User: The target is a ParB/Sulfiredoxin domain-containing protein from Acaryochloris.

Target sequence: MSIHRYDLQLTENLSISKIKIDQEIQVLSKSNDAVISEFAEAMRKGADFPPITVFYDGSEYWLADGFSRIKAKEANGDSYILAEVEFGSRHEAKLYAVVTNTNQKSN

Starting Fv, numbered sequentially along each chain: VH: QVQLQQSGGGSVKPGGSLKLSCSASGFTFDPFINSWVRQTPEKRLEWVASMLNNGNTYYPDTVKGRFTISRDTVKNIVYLQMSSLRSEDTAMYYCVRRLPSQYYWGQGTTVTVSS VL: DVLLTQTPLSLPVSLGEQASISCRSSQSLLHPGFINYLEWYLQKPGQSPKLLIYKASNRASGVPDRFSGSGSGTDFTLKISRVEAEDLGIYYCFQNGYTPLTFGGGTKLEIK

In silico complex, binder last:
């Protein structure tokens, strides 16, 4: 039995130009160039990547997860990326990004 | 300014059908979730349907196959088609629309299923 | 299915007194990003339910700061620091992290 953790999850093929990054987490958007190149090549070869995570506050989409994936899409010249959309603020997106990045490092 | 106006309730015998309507005004085309929630005479709240902005629908097993959520995006109306109604479906039915900043609830419409 | 158990079922209070309502989930509602998909609603007599708290601890727009939500995982609490007459009604917790979406059985807040 396959049960998704976020059963009622909004998903959109979202224009990359609509996705903003909070300036306090810009350092997390500094990506490993080797990882970006590897992801970009895999995407060109048809690999499926999980959706990125963004928070929509009613005006803007704030990036919360998927920093390397979005850069890989940009490197391939793509204008759109599959995103899971959470309702929430810029601040919530920042907290999500910090917490998920910290948890990965703390494993 | 944002309003949800409900209609279409009433009394019906077991096995019957009803279609509930929820007209929305003052809403934009931002991402949103439409839902139906019912309240039994015992005051229990039960989720019965959701439709995501992309058109995907979700139902609990208790109503799956009997209830259908649908929408008319031009008229900004959300519907709940109910069929094969049972006495346990007797409740006050609320439409709910979730936006990024707020939830809106209709006033409710009563559905009574009895012999 | 996720079962939400509220305690107490009935909570008599005096005006100005603090009130505390518990919601226990049969499954953890903690999701990635440390998000708890738990909400609190108040239904006043003759009205539709109104959202008070979302994601366990965030007050909805227009909700007075005497309402606070806390907890994580399986144990959640709604507190009202100084109960007012307008706070009377039935309080429900609600989870939206798993389908079917489910409500607690309710807690009736009433005057002693």
């Amino acid at each position: 039995m396959s049960i998704h953790r976020y059963d009622l999850q909004l998903t959109e093929n979202l224009s990359i130009s609509k996705i903003k990054i909070d300036q306090e987490i810009q350092v997390l958007s500094k990506s490993n160039d080797a990882v970006i190149s590897e992801f970009a090549e895999a995407m060109r070869k048809g690999a499926d990547f999980p959706p990125i995570t963004v928070f929509y506050d009613g005006s803007e989409y704030w990036l919360a997860d998927g920093f390397s994936r979005i850069k890989a899409k940009e490197a391939n010249g793509d204008s759109y990326i599959l995103a899971e959309v959470e309702f929430g603020s810029r601040h919530e997106a920042k907290l999500y990004a910090v917490v998920t990045n910290t948890n990965q490092k703390s494993n | 300014q944002v309003q949800l106006q409900q209609s279409g309730g009433g009394s019906v015998k077991p096995g019957g059908s009803l279609k509930l309507s929820c007209s929305a005004s003052g809403f934009t085309f931002d991402p949103f979730i439409n839902s139906w929630v019912r309240q039994t005479p015992e005051k229990r709240l039960e989720w019965v349907a959701s439709m995501l902005n992309n058109g995907n629908t979700y139902y609990p097993d208790t109503v799956k196959g009997r209830f259908t959520i649908s929408r008319d995006t031009v008229k900004n109306i959300v519907y709940l088609q109910m069929s094969s109604l049972r006495s346990e479906d007797t409740a006050m039915y609320y439409c709910v629309r979730r936006l990024p900043s707020q939830y809106y609830w209709g006033q409710g419409t009563t559905v009574t299923v009895s012999s | 299915d996720v079962l939400l158990t509220q305690t107490p079922l009935s909570l008599p209070v005096s005006l100005g007194e603090q009130a505390s309502i518990s919601c226990r989930s049969s499954q953890s509602l903690l999701h990635p990003g440390f998000i708890n998909y738990l909400e609190w609603y108040l239904q006043k007599p003759g009205q539709s339910p109104k959202l008070l708290i979302y994601k366990a601890s965030n007050r909805a727009s227009g909700v007075p700061d005497r309402f606070s939500g806390s907890g994580s995982g399986t144990d959640f609490t709604l507190k009202i620091s100084r109960v007012e007459a307008e706070d009377l009604g039935i309080y429900y917790c609600f989870q939206n992290g798993y389908t079917p979406l489910t409500f607690g059985g309710g807690t009736k807040l009433e005057i002693k």

Advisor: All structures and binding effects here are model predictions, so experiments might show something different.

User: True or false: VH D30→E/L52→S/L99→V would favor binding over the starting template.

Advisor: False; predicted binding is far worse. In the template, VH D30 hydrogen-bonds to target Y56, VH L52 rests against target L8 and L10, and VH L99 grazes target F87. Serine may sacrifice hydrophobic contact, but the candidate has no reliable pose to check.

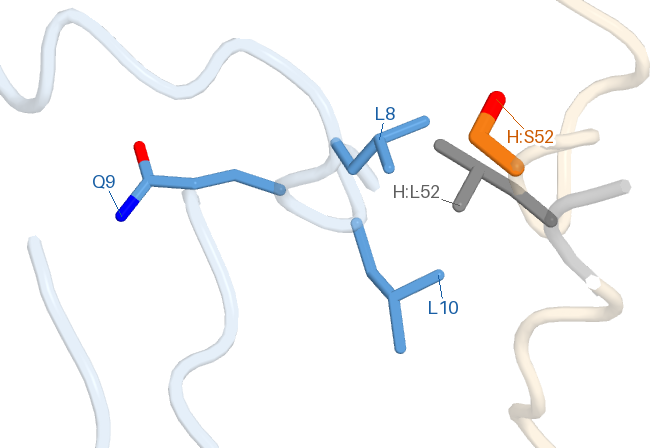
VH L52→S near target L8, Q9 and L10, with the old side chain gray, the new orange and target residues blue. Each close-up shows one of several predicted models, with close polar atoms joined by dashes; the text counts only contacts that most of the models share.

User: Should I expect VH R98→L/VL G97→Y to boost binding?

Advisor: No, expect a decline. VH R98 lies against target F87, while VL G97 brushes target R5 and Y6. Tyrosine might crowd that spot, though the new pose is too uncertain to tell.

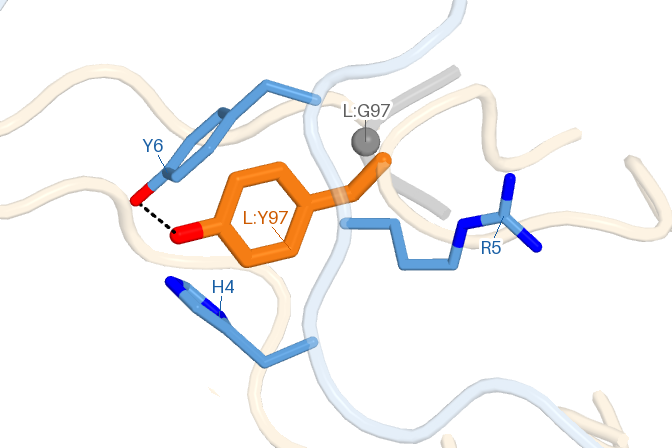
VL G97→Y near target H4, R5 and Y6.

User: Is predicted binding stronger or weaker with VH D30→R/Y58→D?

Advisor: Much weaker. The swaps reverse the charge of the VH residue bonded to target Y56 and replace a ring touching target L8 with an acid. Either could hurt, and no dependable pose emerges.

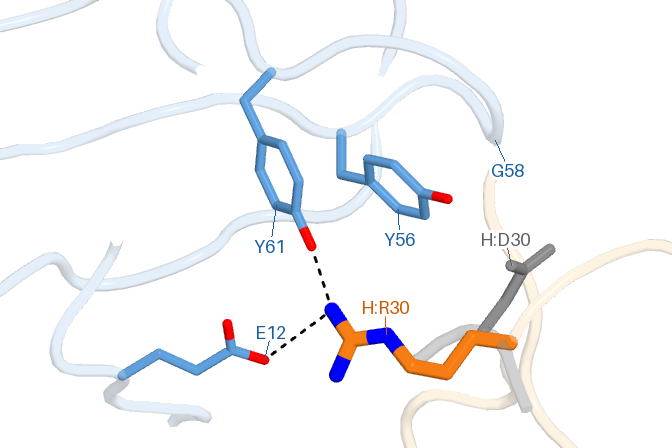
VH D30→R near target E12, Y56 and Y61.

User: Does VH D30→E/P31→I/L99→V improve modelled complementarity?

Advisor: Yes, predicted binding improves, making this the template. The longer VH E30 forms a salt bridge with target K18 and hydrogen-bonds to target Y61, while its backbone bonds to target Y56. VH I31 keeps proline's contacts with target Y56 and F87 and adds L10, E12, Y61 and V85, plausibly filling a largely hydrophobic patch. VH V99 still only grazes the target.

Two of these swaps were in the first candidate, which points to VH L52→S, VH P31→I or both as the difference.

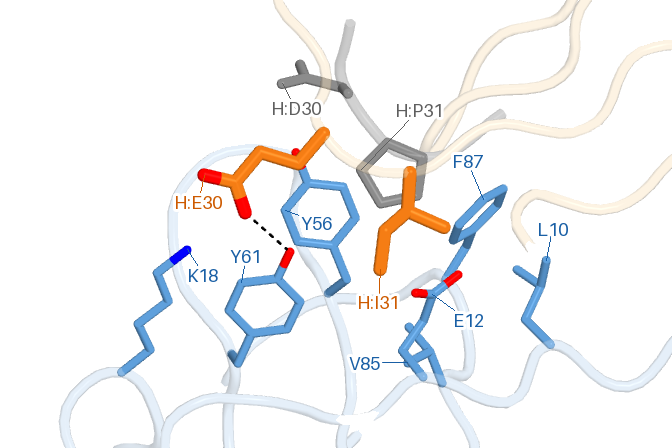
VH D30→E/P31→I among target L10, K18, Y56, Y61 and F87.

User: Is VH F32→Y/R98→H predicted to be the better binder?

Advisor: Yes, predicted better, and both swaps carry forward. As before, VH position 32 skims target F87 and position 98 rests on it, so those contacts hardly explain the gain. Elsewhere, VH N53 gains a hydrogen bond to target E12.

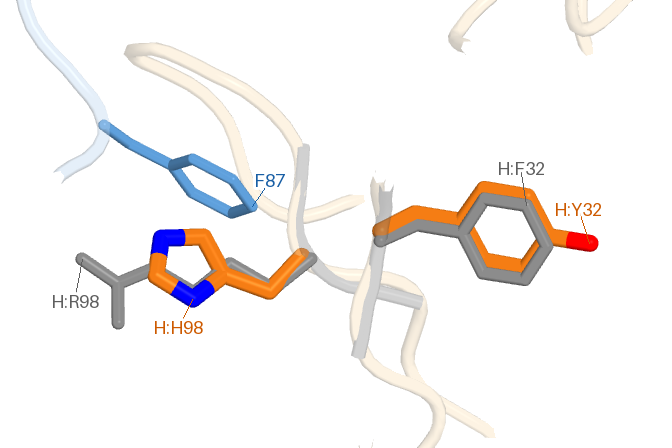
VH F32→Y/R98→H beside target F87.

User: Does VH F29→I/H98→M/VL P32→F compromise predicted binding?

Advisor: Yes, it does. VH F29 touched target G58, VH H98 met target F87, and VL P32 brushed target Y96, but none of the replacements holds a steady contact. The pose shifts, also pulling VL F34 and I35 off target V99 and Y96.

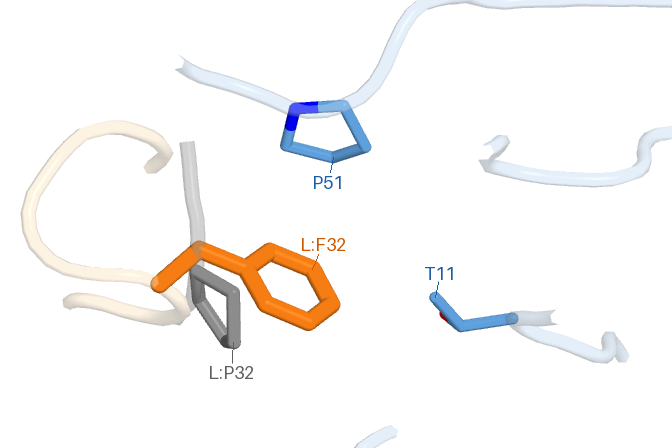
VL P32→F near target T11 and P51, with the old binder overlaid on the new pose.

User: True or false: VL Y37→W/L101→F would favor binding.

Advisor: False; it is predicted to disfavor binding. VL Y37 contacts target Y6 and hydrogen-bonds to target E86, whereas tryptophan only grazes E86. VL I35 and K55 also lose packing there, suggesting the larger ring fits awkwardly. VL F101 keeps leucine's contact with target L8.

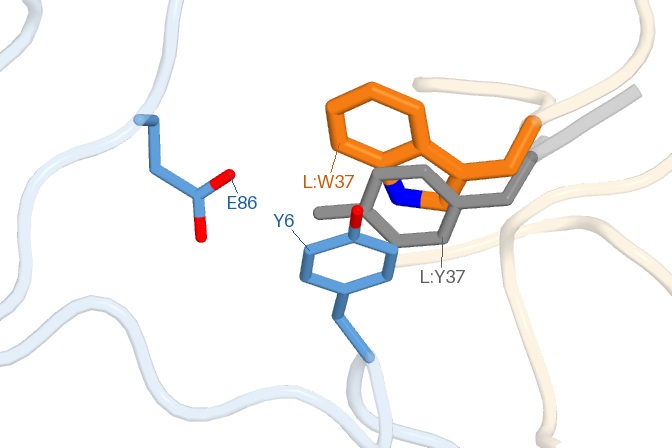
VL Y37→W beside target Y6 and E86.

User: Should I expect a boost from VH S50→T/VL T99→Y?

Advisor: No, expect about the same binding, so the template stays. VH position 50 loses a faint contact with target L8. VL Y99 gives up threonine's hydrogen bond to target D7 and its packing on D7 and L8, but settles against target R5, which may compensate.

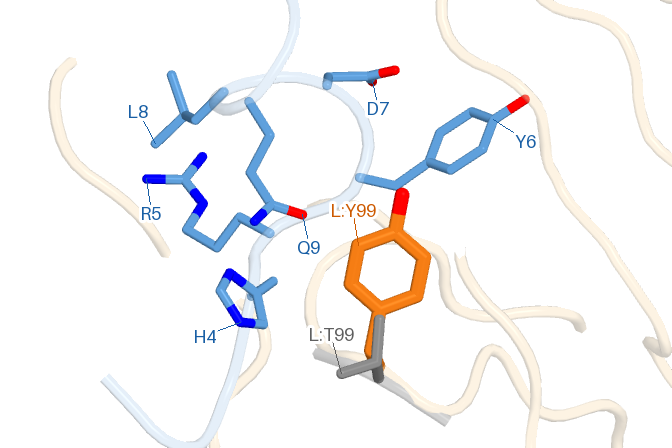
VL T99→Y near target R5, D7 and L8.

User: Stronger or weaker for VH P100→V/VL Y37→A?

Advisor: Far weaker, by prediction. VH P100 nestles against target Y56, D57, G58 and F87, while valine reaches only D57. VL A37 loses tyrosine's contacts with target Y6 and E86. Both chains give up packing, so either swap could be responsible.

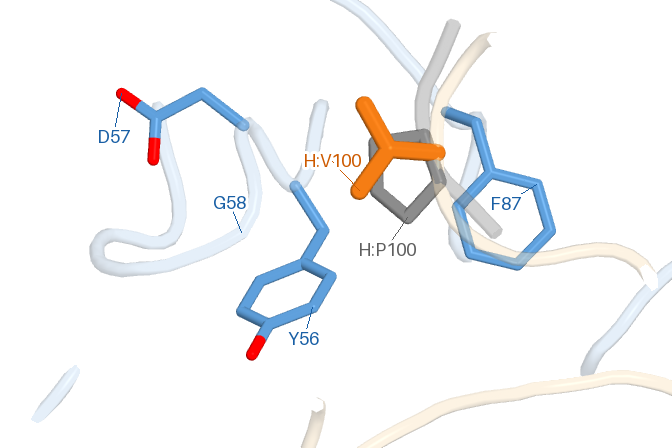
VH P100→V near target Y56, D57, G58 and F87.

User: Does VH I31→L/VL Y37→N improve the modelled fit?

Advisor: Yes, predicted binding improves, and this becomes the template. VH L31 keeps isoleucine's contacts except target L10. VL N37 stays against target Y6 but releases E86, and the bond from VH N53 to target E12 disappears. Meanwhile, VL H31 and G97 gain hydrogen bonds to the backbone of target H4 and D7, respectively. The smaller asparagine may let the VL loops settle closer, though neither swap is tested alone.

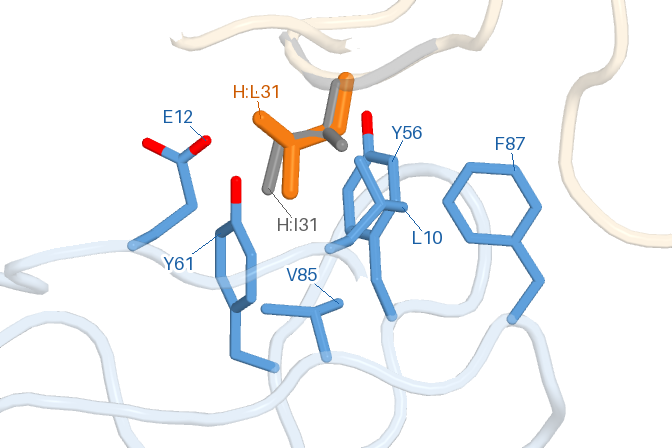
VH I31→L among target L10, Y56, Y61, V85 and F87.

User: Is VH L52→S/VL N37→L predicted to bind better?

Advisor: No, predicted worse. VH L52 packs against target L10, but serine only skims Q9 and L10, probably covering too little hydrophobic surface. VL L37 still meets target Y6, yet VL G97 and Y98 lose their contacts with target H4.

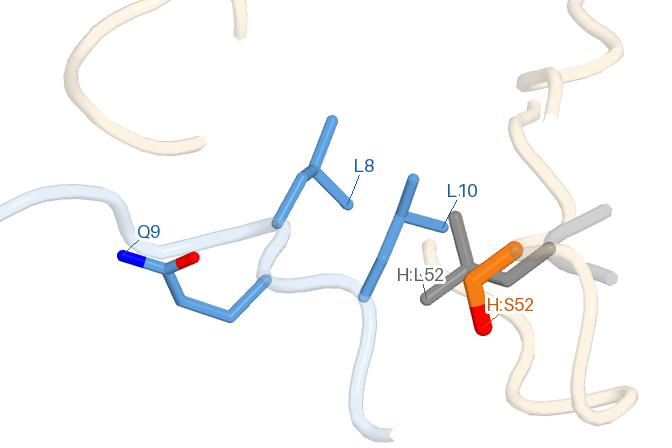
VH L52→S beside target L8, Q9 and L10.

User: Does VH Y58→H/P100→S/VL N96→H compromise binding?

Advisor: Yes, severely in the prediction. VH H58 still touches target L8, and VL H96 still brushes target Y6. The clearest change is at VH S100, which trades proline's broad packing for a hydrogen bond to the target D57 backbone, apparently a poor exchange.

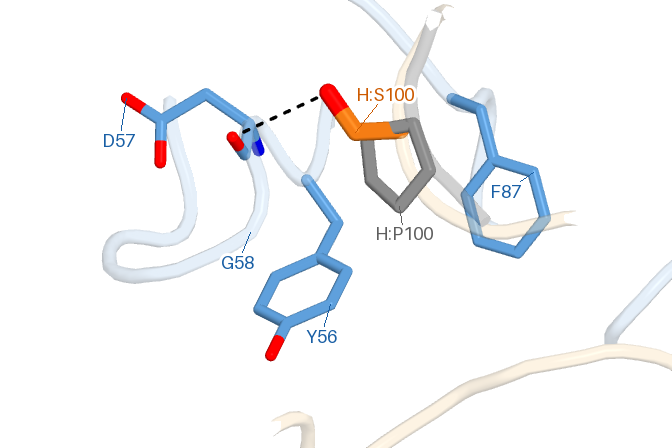
VH P100→S near target Y56, D57, G58 and F87.

User: True or false: VH P100→T/VL Y98→H would favor binding.

Advisor: False; predicted binding falls sharply. VL H98 preserves the contact with target H4, although neighboring VL G97 loses its bond there. VH T100 retains only target D57, leaving the aromatic Y56 and F87 without proline's ring against them.

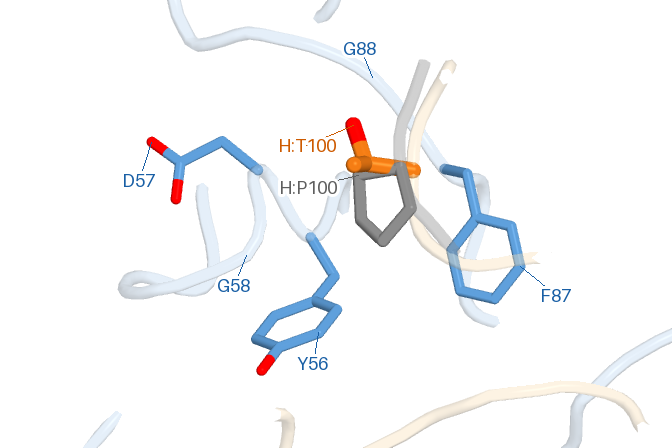
VH P100→T near target Y56, D57, G58 and F87.

User: Should I expect VH Y58→K/P100→V to help binding?

Advisor: No, expect a steep decline. VH K58 keeps contact with target L8, while VH V100 again reaches only target D57. Hydrophobicity alone seems insufficient there; proline's compact ring and constrained backbone may shape the loop to fit.

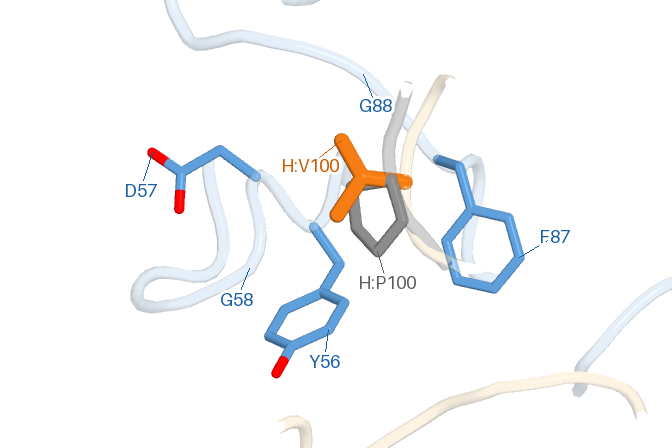
VH P100→V near target Y56, D57, G58 and F87.

User: Which word suits predicted binding for VH L52→T/P100→R, stronger or weaker?

Advisor: Weaker, by a wide margin. VH T52 contacts target L8 instead of L10. VH R100 keeps only target F87 and forms no salt bridge with target D57. Every candidate replacing this proline so far fares badly, though each carries other swaps too.

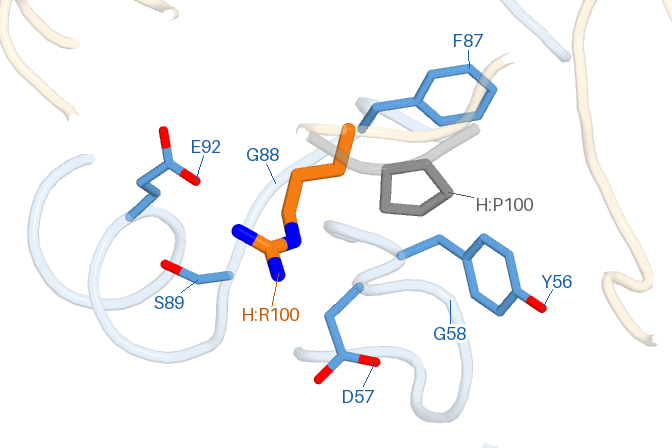
VH P100→R near target Y56, D57, F87 and E92.

User: Does VL H31→V/N37→M improve complementarity?

Advisor: No, predicted binding is about unchanged. Both positions still touch target Y6, but VL V31 loses histidine's packing and hydrogen bond at target H4. New bonds from the VL P32 backbone to target R5 and from VL N58 to target E92 may offset that.

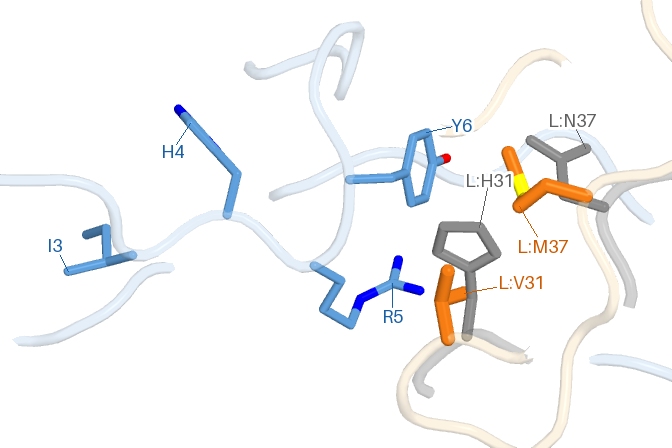
VL H31→V/N37→M near target H4, R5 and Y6.

User: Is VL K55→L/N96→L predicted to be the better binder?

Advisor: No, predicted worse. VL K55 forms a salt bridge with target E92 and hydrogen-bonds to the target F87 backbone. Leucine can do neither and merely rests against the acid, a likely cost. VL L96 loses a faint contact with target Y6, and both hydrogen bonds to target H4 disappear.

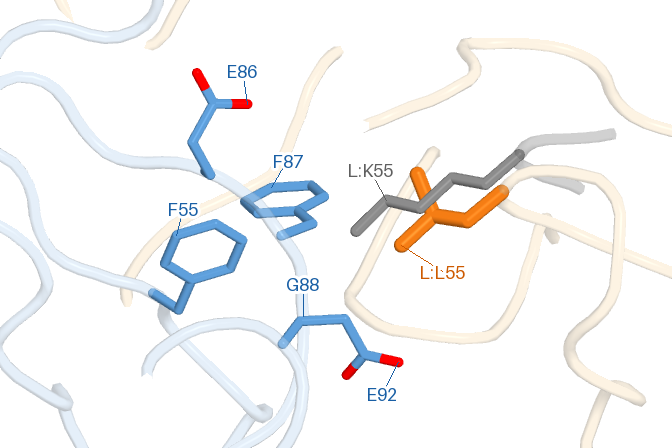
VL K55→L near target E86, F87 and E92.

User: Does VH Y32→F/H98→R compromise predicted binding?

Advisor: No, it roughly matches the template, which stays. VH position 32 still skims target F87, and position 98 still lies against it. This reverses an earlier favorable pair, so that benefit may depend on the surrounding residues or be less firm than it seemed.

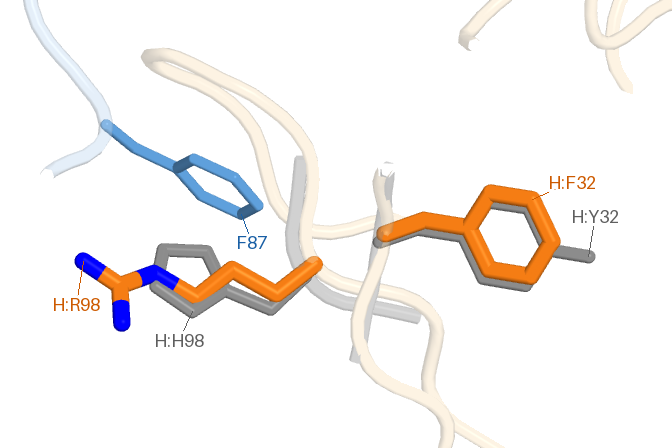
VH Y32→F/H98→R beside target F87.

User: Which design is best overall?

Advisor: The template carrying VH D30→E/P31→L/F32→Y/R98→H/L99→V and VL Y37→N. It is predicted to bind far better than the start, with a confidently modelled interface.

Its sequence: VH: QVQLQQSGGGSVKPGGSLKLSCSASGFTFELYINSWVRQTPEKRLEWVASMLNNGNTYYPDTVKGRFTISRDTVKNIVYLQMSSLRSEDTAMYYCVRHVPSQYYWGQGTTVTVSS VL: DVLLTQTPLSLPVSLGEQASISCRSSQSLLHPGFINNLEWYLQKPGQSPKLLIYKASNRASGVPDRFSGSGSGTDFTLKISRVEAEDLGIYYCFQNGYTPLTFGGGTKLEIK

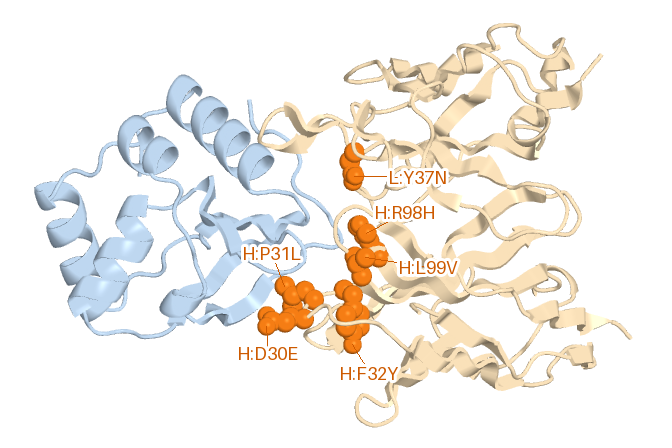
The final complex, with the target pale blue, the binder pale orange and changed side chains as orange spheres.

User: What does this target want from a binder?

Advisor: The predictions favor close packing around target Y56 and F87, supplied by proline at VH 100 and leucine or isoleucine at VH 31. They also favor complementary charges: glutamate at VH 30 for target K18, and lysine at VL 55 for target E92. VH L52, VH Y58 and VL L101 cover the hydrophobic target L8 and L10, while VL H31 and G97 hydrogen-bond along target H4 to D7.

VL 37 appears to suit asparagine against target Y6, with methionine tolerated in one pairing. VH 32 accepts phenylalanine or tyrosine, and VH 98 histidine or arginine.

The predictions argue most consistently against replacing VH P100, and also against small polar residues at VH 52. Weaker evidence disfavors arginine at VH 30, leucine at VL 55, and tryptophan, alanine or leucine at VL 37. Because every candidate combines swaps, these preferences remain inferences.